Biochemist: The target is a DUF4286 domain-containing protein from Cytophagales, or possibly one domain of it: MVVYNVTMNVDSGIEKDWFQWMKDIHIKNVIETGYFVDCKVFQLISDEPQGTTYAFQYFADAYEDVLKYQEEHGARLQMEVVSRYGDKVMSFRTMLEQVHQHIG

The binder is an antibody Fv, starting from these heavy and light sequences: VH: QVQLVQSGAEVKKPGASVKVSCKASGYIPVSYKIHWVRQAPGQGLEWMGYILLKKGYTKYNEKFRGKATMTSDTSASTAYMELSSLRSDDTAVYYCARFRVYTNSFDYWGQGTTVTVSS VL: DIVMTQSPSTLSASVGDRVTITCKASQDIYNYLAWYQQKPGKAPKLLISDAENLQSGVPSRFSGSGSGTEFTLTISSLQPDDFATYFCQQSRRYPFTFGQGTKLEIK

The predicted pose of the binder on its target:
């Protein structure tokens, strides 16, 4: 299991509009590519003076599936966010490979 | 509750082709991959590749590129694998299977389709 | 490609025996290892995922261990229903690859 993790820091003035658009439009567009099974959304728990930080975790079967997504769709879907919100949303992308799972 | 039901056994002569089907039932998300796995008589299992059922995107094990062609019919929730220019060493059971991201494993298998190539 | 090597190829054992089957990967696969049971004329059945996670409905006498490149499947007290062929499989990288299998036979 590989997680394509998109971290977004969002200006407080647009946060409500941005999150509704992410849920209704953008996440669905990413999932519709077929390369990810799910998306889980987490909010960073902290007192941040520069807006609120979210982690969008897209789950793929293998890291090659994420690479193929990036090659075929990555720039377009990144531009979807950039063209709408500009510098009010800052993004950082990492790939996380599961190396262990303990089931309680 | 996913089930995978495959087409019946086939007997072919060398040089012919065969098309095996795998019908998925239940909820079919856009990410649903059908994988194909081969087992020659008395031998182990070989992963052949996958198809995204709804998108038709494929990934082949390079060993089978040119031998196998995977297609899908989204309206019938059915994947197909065609084997071309059959030889006696293509005699095997061909399984379709579902891979689960949360278990990193094949949790559901079709019943298998026996393809026999004999002169 | 990641080569998976099982040992032994054939194992003879009696009901009640403890048996261990090993699987070695040619490179690090972390915990991306599954174990399957296959009986003659049947599709493989998933027993263990992610090296150690027992699947629902699989008897607790089955257990898996290992990480990295070396893995084991253990049956703590062999039952008549356990005579079958067992396969390991890695899922870290395409192409997914299987061990050659271990046939567990009644002694």
């Amino acid at each position: 299991m590989v997680v394509y993790n998109v971290t977004m820091n969002v200006d407080s003035g647009i946060e409500k509009d941005w999150f509704q658009w992410m849920k209704d439009i953008h996440i669905k567009n990413v999932i519709e590519t077929g390369y990810f099974v799910d998306c889980k959304v987490f909010q960073l728990i902290s007192d941040e003076p520069q807006g609120t930080t979210y982690a969008f975790q897209y789950f793929a079967d293998a890291y090659e599936d994420v690479l193929k997504y990036q090659e075929e769709h990555g720039a377009r879907l990144q531009m979807e966010v950039v063209s709408r919100y500009g510098d009010k949303v800052m993004s950082f992308r990492t790939m996380l490979e599961q190396v262990h799972q303990h089931i309680g | 509750q996913v089930q995978l039901v495959q087409s019946g056994a086939e007997v072919k002569k060398p040089g012919a082709s065969v098309k095996v089907s795998c019908k998925a039932s239940g909820y079919i998300p856009v990410s649903y991959k059908i994988h194909w796995v081969r087992q020659a008589p008395g031998q182990g299992l070989e992963w052949m590749g996958y198809i995204l059922l709804k998108k038709g995107y494929t990934k082949y094990n390079e060993k089978f590129r040119g031998k196998a062609t995977m297609t899908s019919d989204t309206s019938a929730s059915t994947a197909y694998m065609e084997l071309s220019s059959l030889r006696s060493d293509d005699t095997a059971v061909y399984y379709c299977a579902r891979f689960r991201v949360y278990t990193n494993s094949f949790d559901y298998w079709g019943q298998g389709t026996t393809v026999t190539v004999s002169s | 490609d990641i080569v998976m090597t099982q040992s032994p190829s054939t194992l003879s054992a009696s009901v009640g025996d403890r048996v261990t089957i090993t699987c070695k990967a040619s490179q690090d696969i972390y915990n991306y290892l599954a174990w399957y049971q296959q009986k003659p004329g049947k599709a493989p059945k998933l027993l263990i995922s992610d090296a150690e996670n027992l699947q629902s409905g699989v008897p607790s006498r089955f257990s898996g261990s290992g990480s990295g490149t070396e893995f084991t499947l253990t049956i703590s007290s062999l039952q008549p229903d356990d005579f079958a062929t067992y396969f390991c499989q890695q899922s870290r990288r395409y192409p997914f690859t299987f061990g050659q299998g271990t046939k567990l036979e009644i002694k």

Where does it sit?

Structural biologist: On a patch of loops, helices and strands with many acidic residues, including target E32, D38, D61, E64, D65 and E97. Numbering runs sequentially along each chain, without an antibody scheme. All structures and outcomes here are computed, not measured. Each step makes swaps in the template, our best design so far.

Biochemist: Is heavy V30->N / light N31->Y harmful or helpful to the complex?

Structural biologist: Harmful, by prediction. Heavy V30 rests against target I31, E32 and G34, whereas asparagine keeps only E32. Light N31 merely grazes target Q98 through Q101; tyrosine packs along that stretch and hydrogen-bonds to Q98. Heavy K59 also loses its salt bridge to target E64. This step cannot separate the swaps' effects.

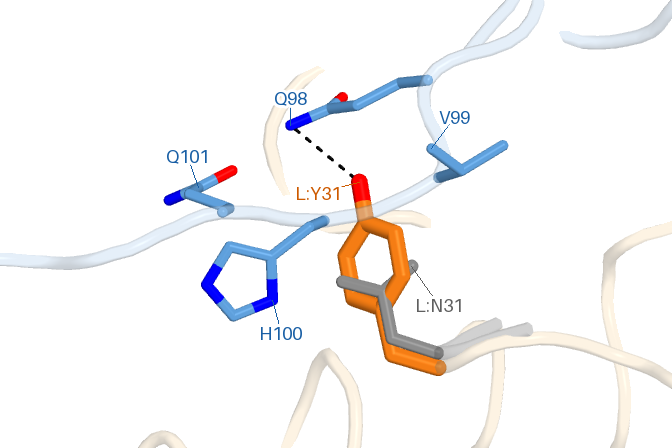
Light N31->Y beside target Q98, V99, H100 and Q101, with the old side chain gray, the new one orange and target residues blue. Dashes in these pictures mark polar contacts in a single prediction; only those that persist from model to model count as bonds in the text.

Biochemist: Would you keep heavy V101->K / light Y30->N or drop it?

Structural biologist: Drop it; predicted binding suffers badly. In the template, heavy V101 touches target M1, V37 and D61, and light Y30 touches target V99. The variant cannot be placed reliably, so lost hydrophobic packing is only a possible explanation.

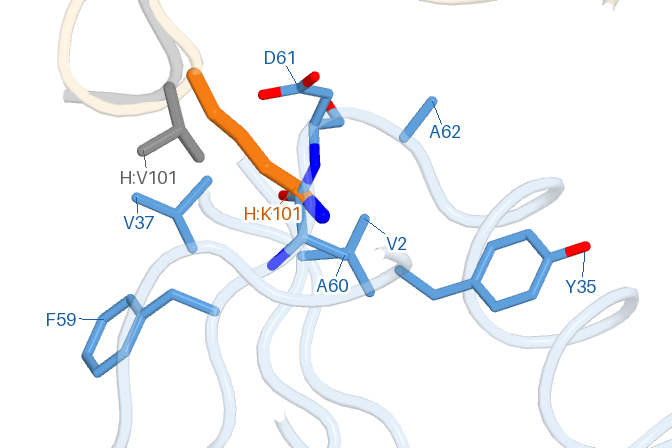
Heavy V101->K, overlaid on the template's pose, near target V37, F59 and D61.

Biochemist: What happens to binding with light N31->F?

Structural biologist: It likely goes up, and this becomes the template. Phenylalanine lies against target Q98, V99 and H100, which asparagine hardly reaches. A ring seems to suit that loop, suggesting that the earlier tyrosine was let down by its companion swap.

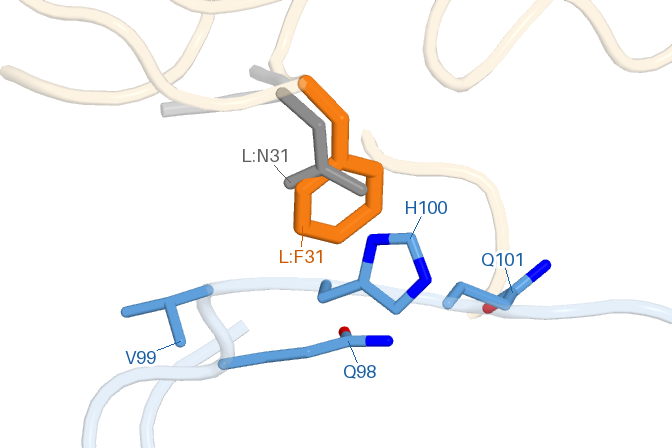
Light N31->F beside target Q98, V99, H100 and Q101.

Biochemist: Would heavy V30->D compromise the binder's hold?

Structural biologist: Yes, the predicted hold weakens. Valine's packing gives way to a negative charge near target E32, and heavy K55 loses its salt bridge to that glutamate. Repulsion probably adds to the cost of the lost packing.

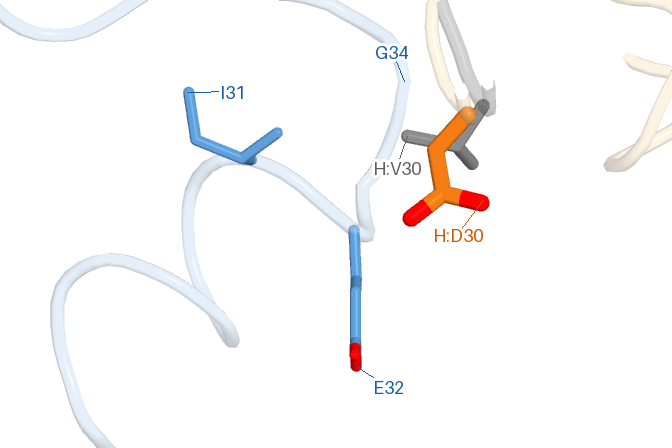
Heavy V30->D near target I31, E32 and G34.

Biochemist: Does heavy S31->L / light R93->D gain or lose affinity against the template?

Structural biologist: It loses a great deal of predicted affinity. Heavy S31 sits against target V37, and light R93 pairs with target E97. Leucine might crowd its site and aspartate might repel E97, but there is no trustworthy pose to show either.

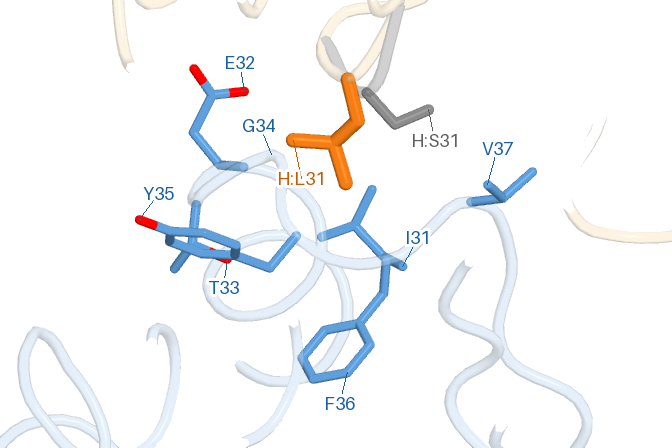
Heavy S31->L, overlaid on the template's pose, beside target I31 through V37.

Biochemist: Is heavy S31->D alone harmful or helpful?

Structural biologist: Very harmful, the prediction says, and the new contacts are unresolved. The spot beside target V37 may need something small and neutral, which would fit the leucine result too.

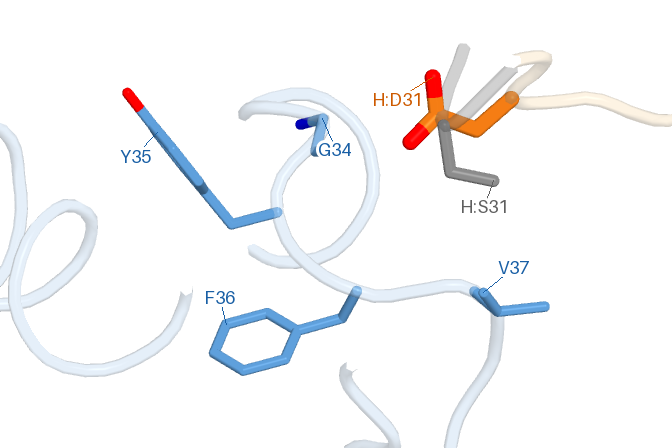
Heavy S31->D near target G34, Y35, F36 and V37.

Biochemist: Would you keep or drop heavy K55->P?

Structural biologist: Drop it; modelled binding suffers. Lysine makes a salt bridge with target E32, hydrogen-bonds to its backbone and leans on T33. Proline has neither charge nor a hydrogen-bond donor, and only brushes T33. Heavy S31 gains a hydrogen bond to the target F36 backbone, but heavy V30 slips off target I31 and G34.

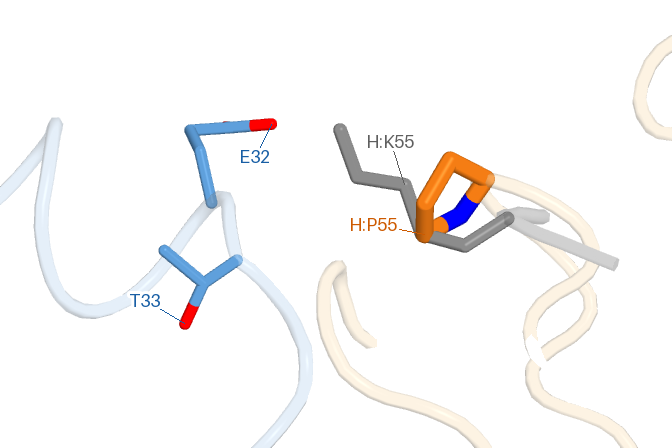
Heavy K55->P beside target E32 and T33.

Biochemist: What happens to binding with heavy V30->R / heavy K55->R?

Structural biologist: It is predicted to go down. Heavy R30 takes over the salt bridge and backbone hydrogen bond to target E32, but gives up valine's contact with I31 and G34. Heavy R55 turns to target T33, Y35 and E72. The new polar links apparently fail to repay what is lost.

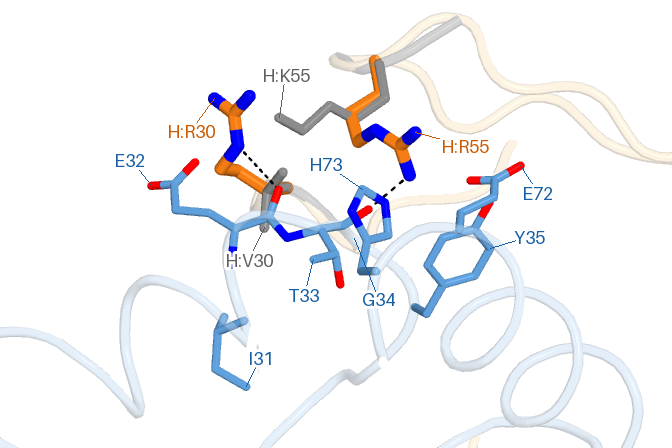
Heavy V30->R / heavy K55->R near target I31 through Y35 and E72.

Biochemist: Would heavy K33->Y compromise the hold?

Structural biologist: Yes, severely, according to the model. Lysine bridges to target D61 and D65, and a neutral ring cannot replace that charge pairing. This is a plausible cause, though the variant finds no dependable placement.

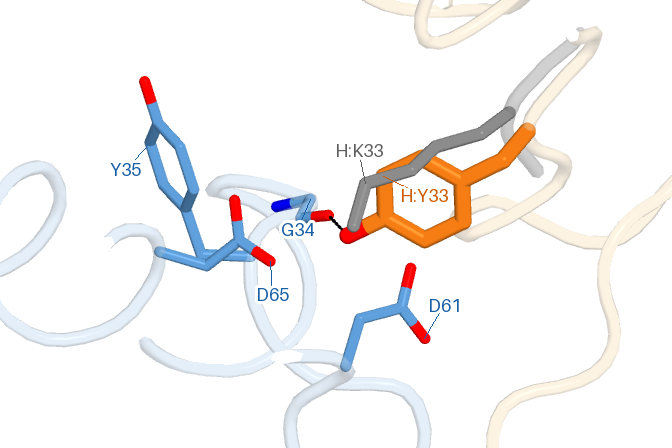
Heavy K33->Y near target G34, Y35, D61 and D65.

Biochemist: Explain whether light D50->H gains or loses affinity.

Structural biologist: Neither; computed affinity is about the same, so the template stays. Aspartate skims target Q101, and histidine skims Q98 and Q101. Contacts shift elsewhere, but this position looks peripheral.

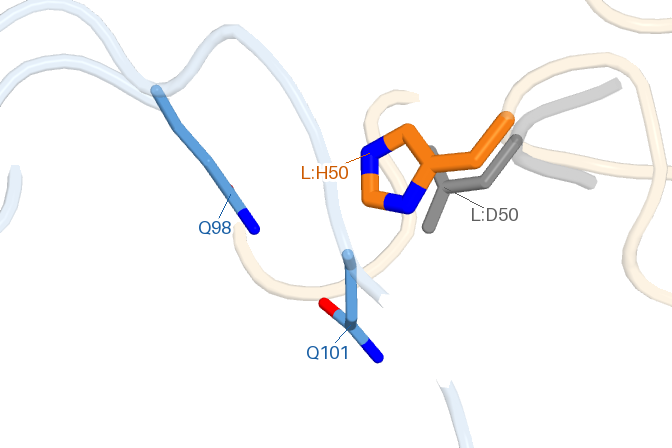
Light D50->H beside target Q98 and Q101.

Biochemist: Is heavy V30->R by itself harmful or helpful?

Structural biologist: Harmful in the model. Arginine forms a salt bridge with target E32 but again abandons I31 and G34. Asparagine, aspartate and arginine all lose that packing, so a compact hydrophobic fit seems to matter more here than charge.

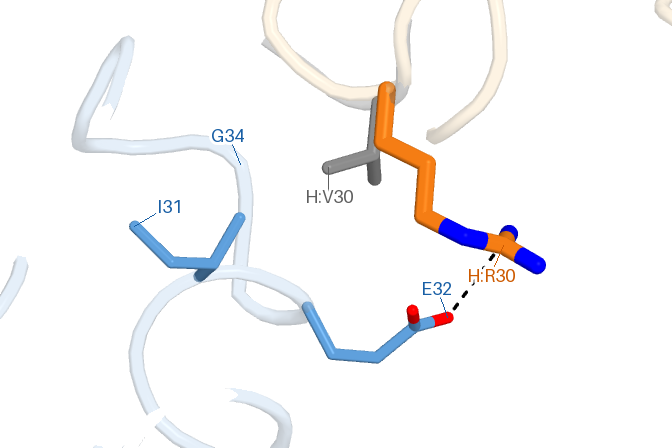
Heavy V30->R near target I31, E32 and G34.

Biochemist: Would you keep or drop heavy Y102->W / light Y30->I?

Structural biologist: Keep it; predicted binding improves, and both swaps enter the template. Tryptophan gives up tyrosine's hydrogen bond to target D38, but still covers M1 and D38 and now reaches F59. Isoleucine retains target V99 and adds E97, while heavy N104 gains a hydrogen bond to target Q98. Broader packing may explain the gain, though neither swap can be credited alone.

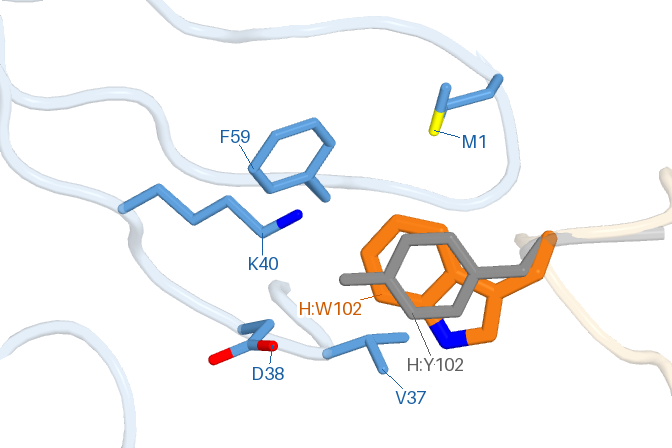
Heavy Y102->W near target M1, D38 and F59.

Biochemist: What happens to binding with heavy Y57->R?

Structural biologist: It is expected to rise, and the swap joins the template. Arginine keeps tyrosine's contact with target Y35 and adds hydrogen bonds to the backbone of T33 and G34. Its long side chain suits reaching backbone carbonyls, which apparently outweighs losing the hydrogen bond between heavy Y50 and target D65.

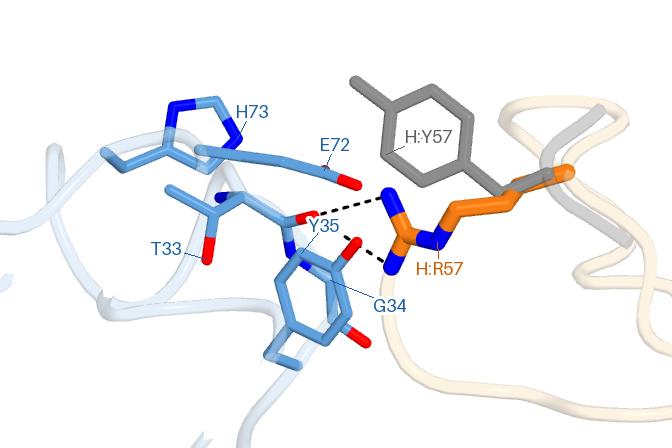
Heavy Y57->R beside target T33, G34 and Y35.

Biochemist: Would heavy L52->E / heavy R57->N compromise the hold?

Structural biologist: Yes, the modelled hold is far weaker. Glutamate touches target G34 as leucine does; asparagine keeps T33 and Y35 but loses the hydrogen bond to G34. These modest changes hardly explain the drop, although burying a charge in leucine's place could contribute.

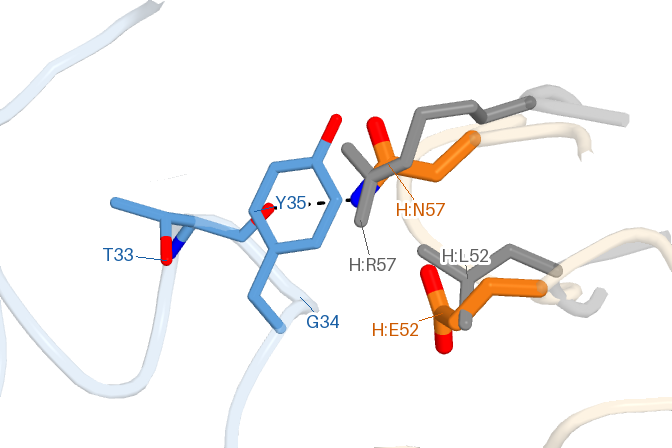
Heavy L52->E / heavy R57->N beside target T33, G34 and Y35.

Biochemist: Does heavy N104->S / light R92->K gain or lose affinity?

Structural biologist: Predicted affinity falls sharply. Serine keeps the hydrogen bond to the target M1 backbone but loses the one to Q98, and lysine pairs with target E97 just as arginine does. The contacts leave so large a loss mostly unexplained.

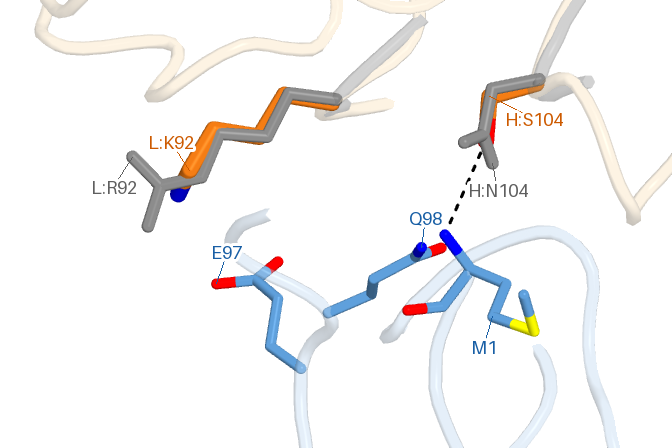
Heavy N104->S / light R92->K near target M1, E97 and Q98.

Biochemist: Is heavy W102->I harmful or helpful?

Structural biologist: Harmful, as computed. Isoleucine leaves target M1, D38 and F59 and only grazes Q101. Hydrophobicity alone seems insufficient without an aromatic ring's reach.

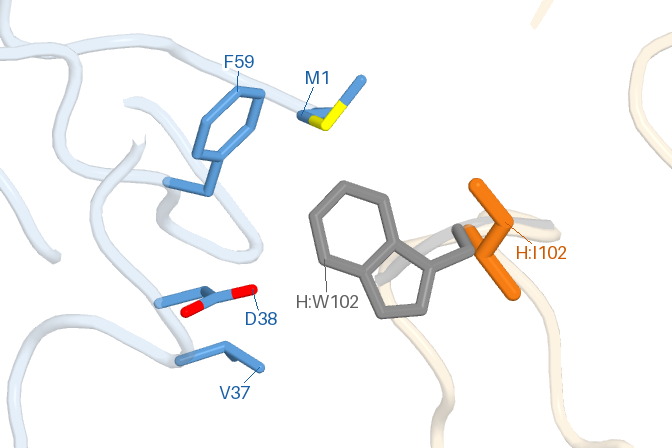
Heavy W102->I near target M1, V37, D38 and F59.

Biochemist: Which design comes out best?

Structural biologist: The one carrying heavy Y57->R / heavy Y102->W / light Y30->I / light N31->F. It is predicted to bind far better than the start, with a confidently modelled interface: VH: QVQLVQSGAEVKKPGASVKVSCKASGYIPVSYKIHWVRQAPGQGLEWMGYILLKKGRTKYNEKFRGKATMTSDTSASTAYMELSSLRSDDTAVYYCARFRVWTNSFDYWGQGTTVTVSS VL: DIVMTQSPSTLSASVGDRVTITCKASQDIIFYLAWYQQKPGKAPKLLISDAENLQSGVPSRFSGSGSGTEFTLTISSLQPDDFATYFCQQSRRYPFTFGQGTKLEIK

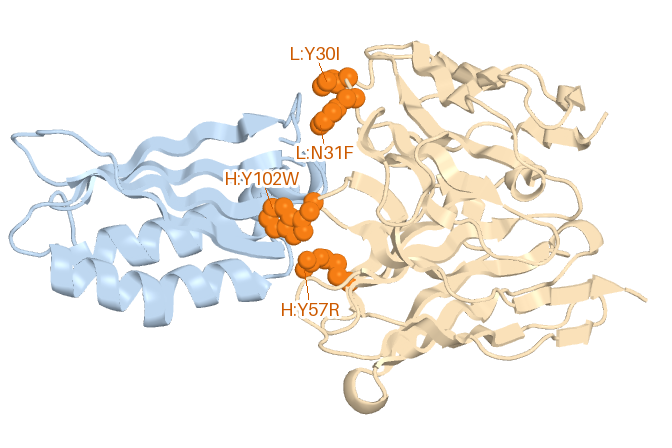
The whole final complex, with the target pale blue, the binder pale orange and side chains that differ from the start as orange spheres.

Biochemist: So what does this target want from a binder?

Structural biologist: The predictions favor positive charges in particular places: heavy K33 against target D61 and D65, heavy K55 against target E32, and heavy R57 along the target T33 and G34 backbone. They favor aromatic rings at light 31, on the target Q98 to H100 loop, and at heavy 102, over target M1, D38 and F59. Heavy 30 does best compact and hydrophobic, and heavy 31 small and neutral.

With less certainty, since the evidence comes from paired swaps, they favor hydrophobic residues at heavy 52, heavy 101 and light 30, asparagine at heavy 104, and light R92 and R93 facing target E97. They disfavor adding acids against this acidic surface, removing the lysines that pair with it, and trading snug packing for a salt bridge.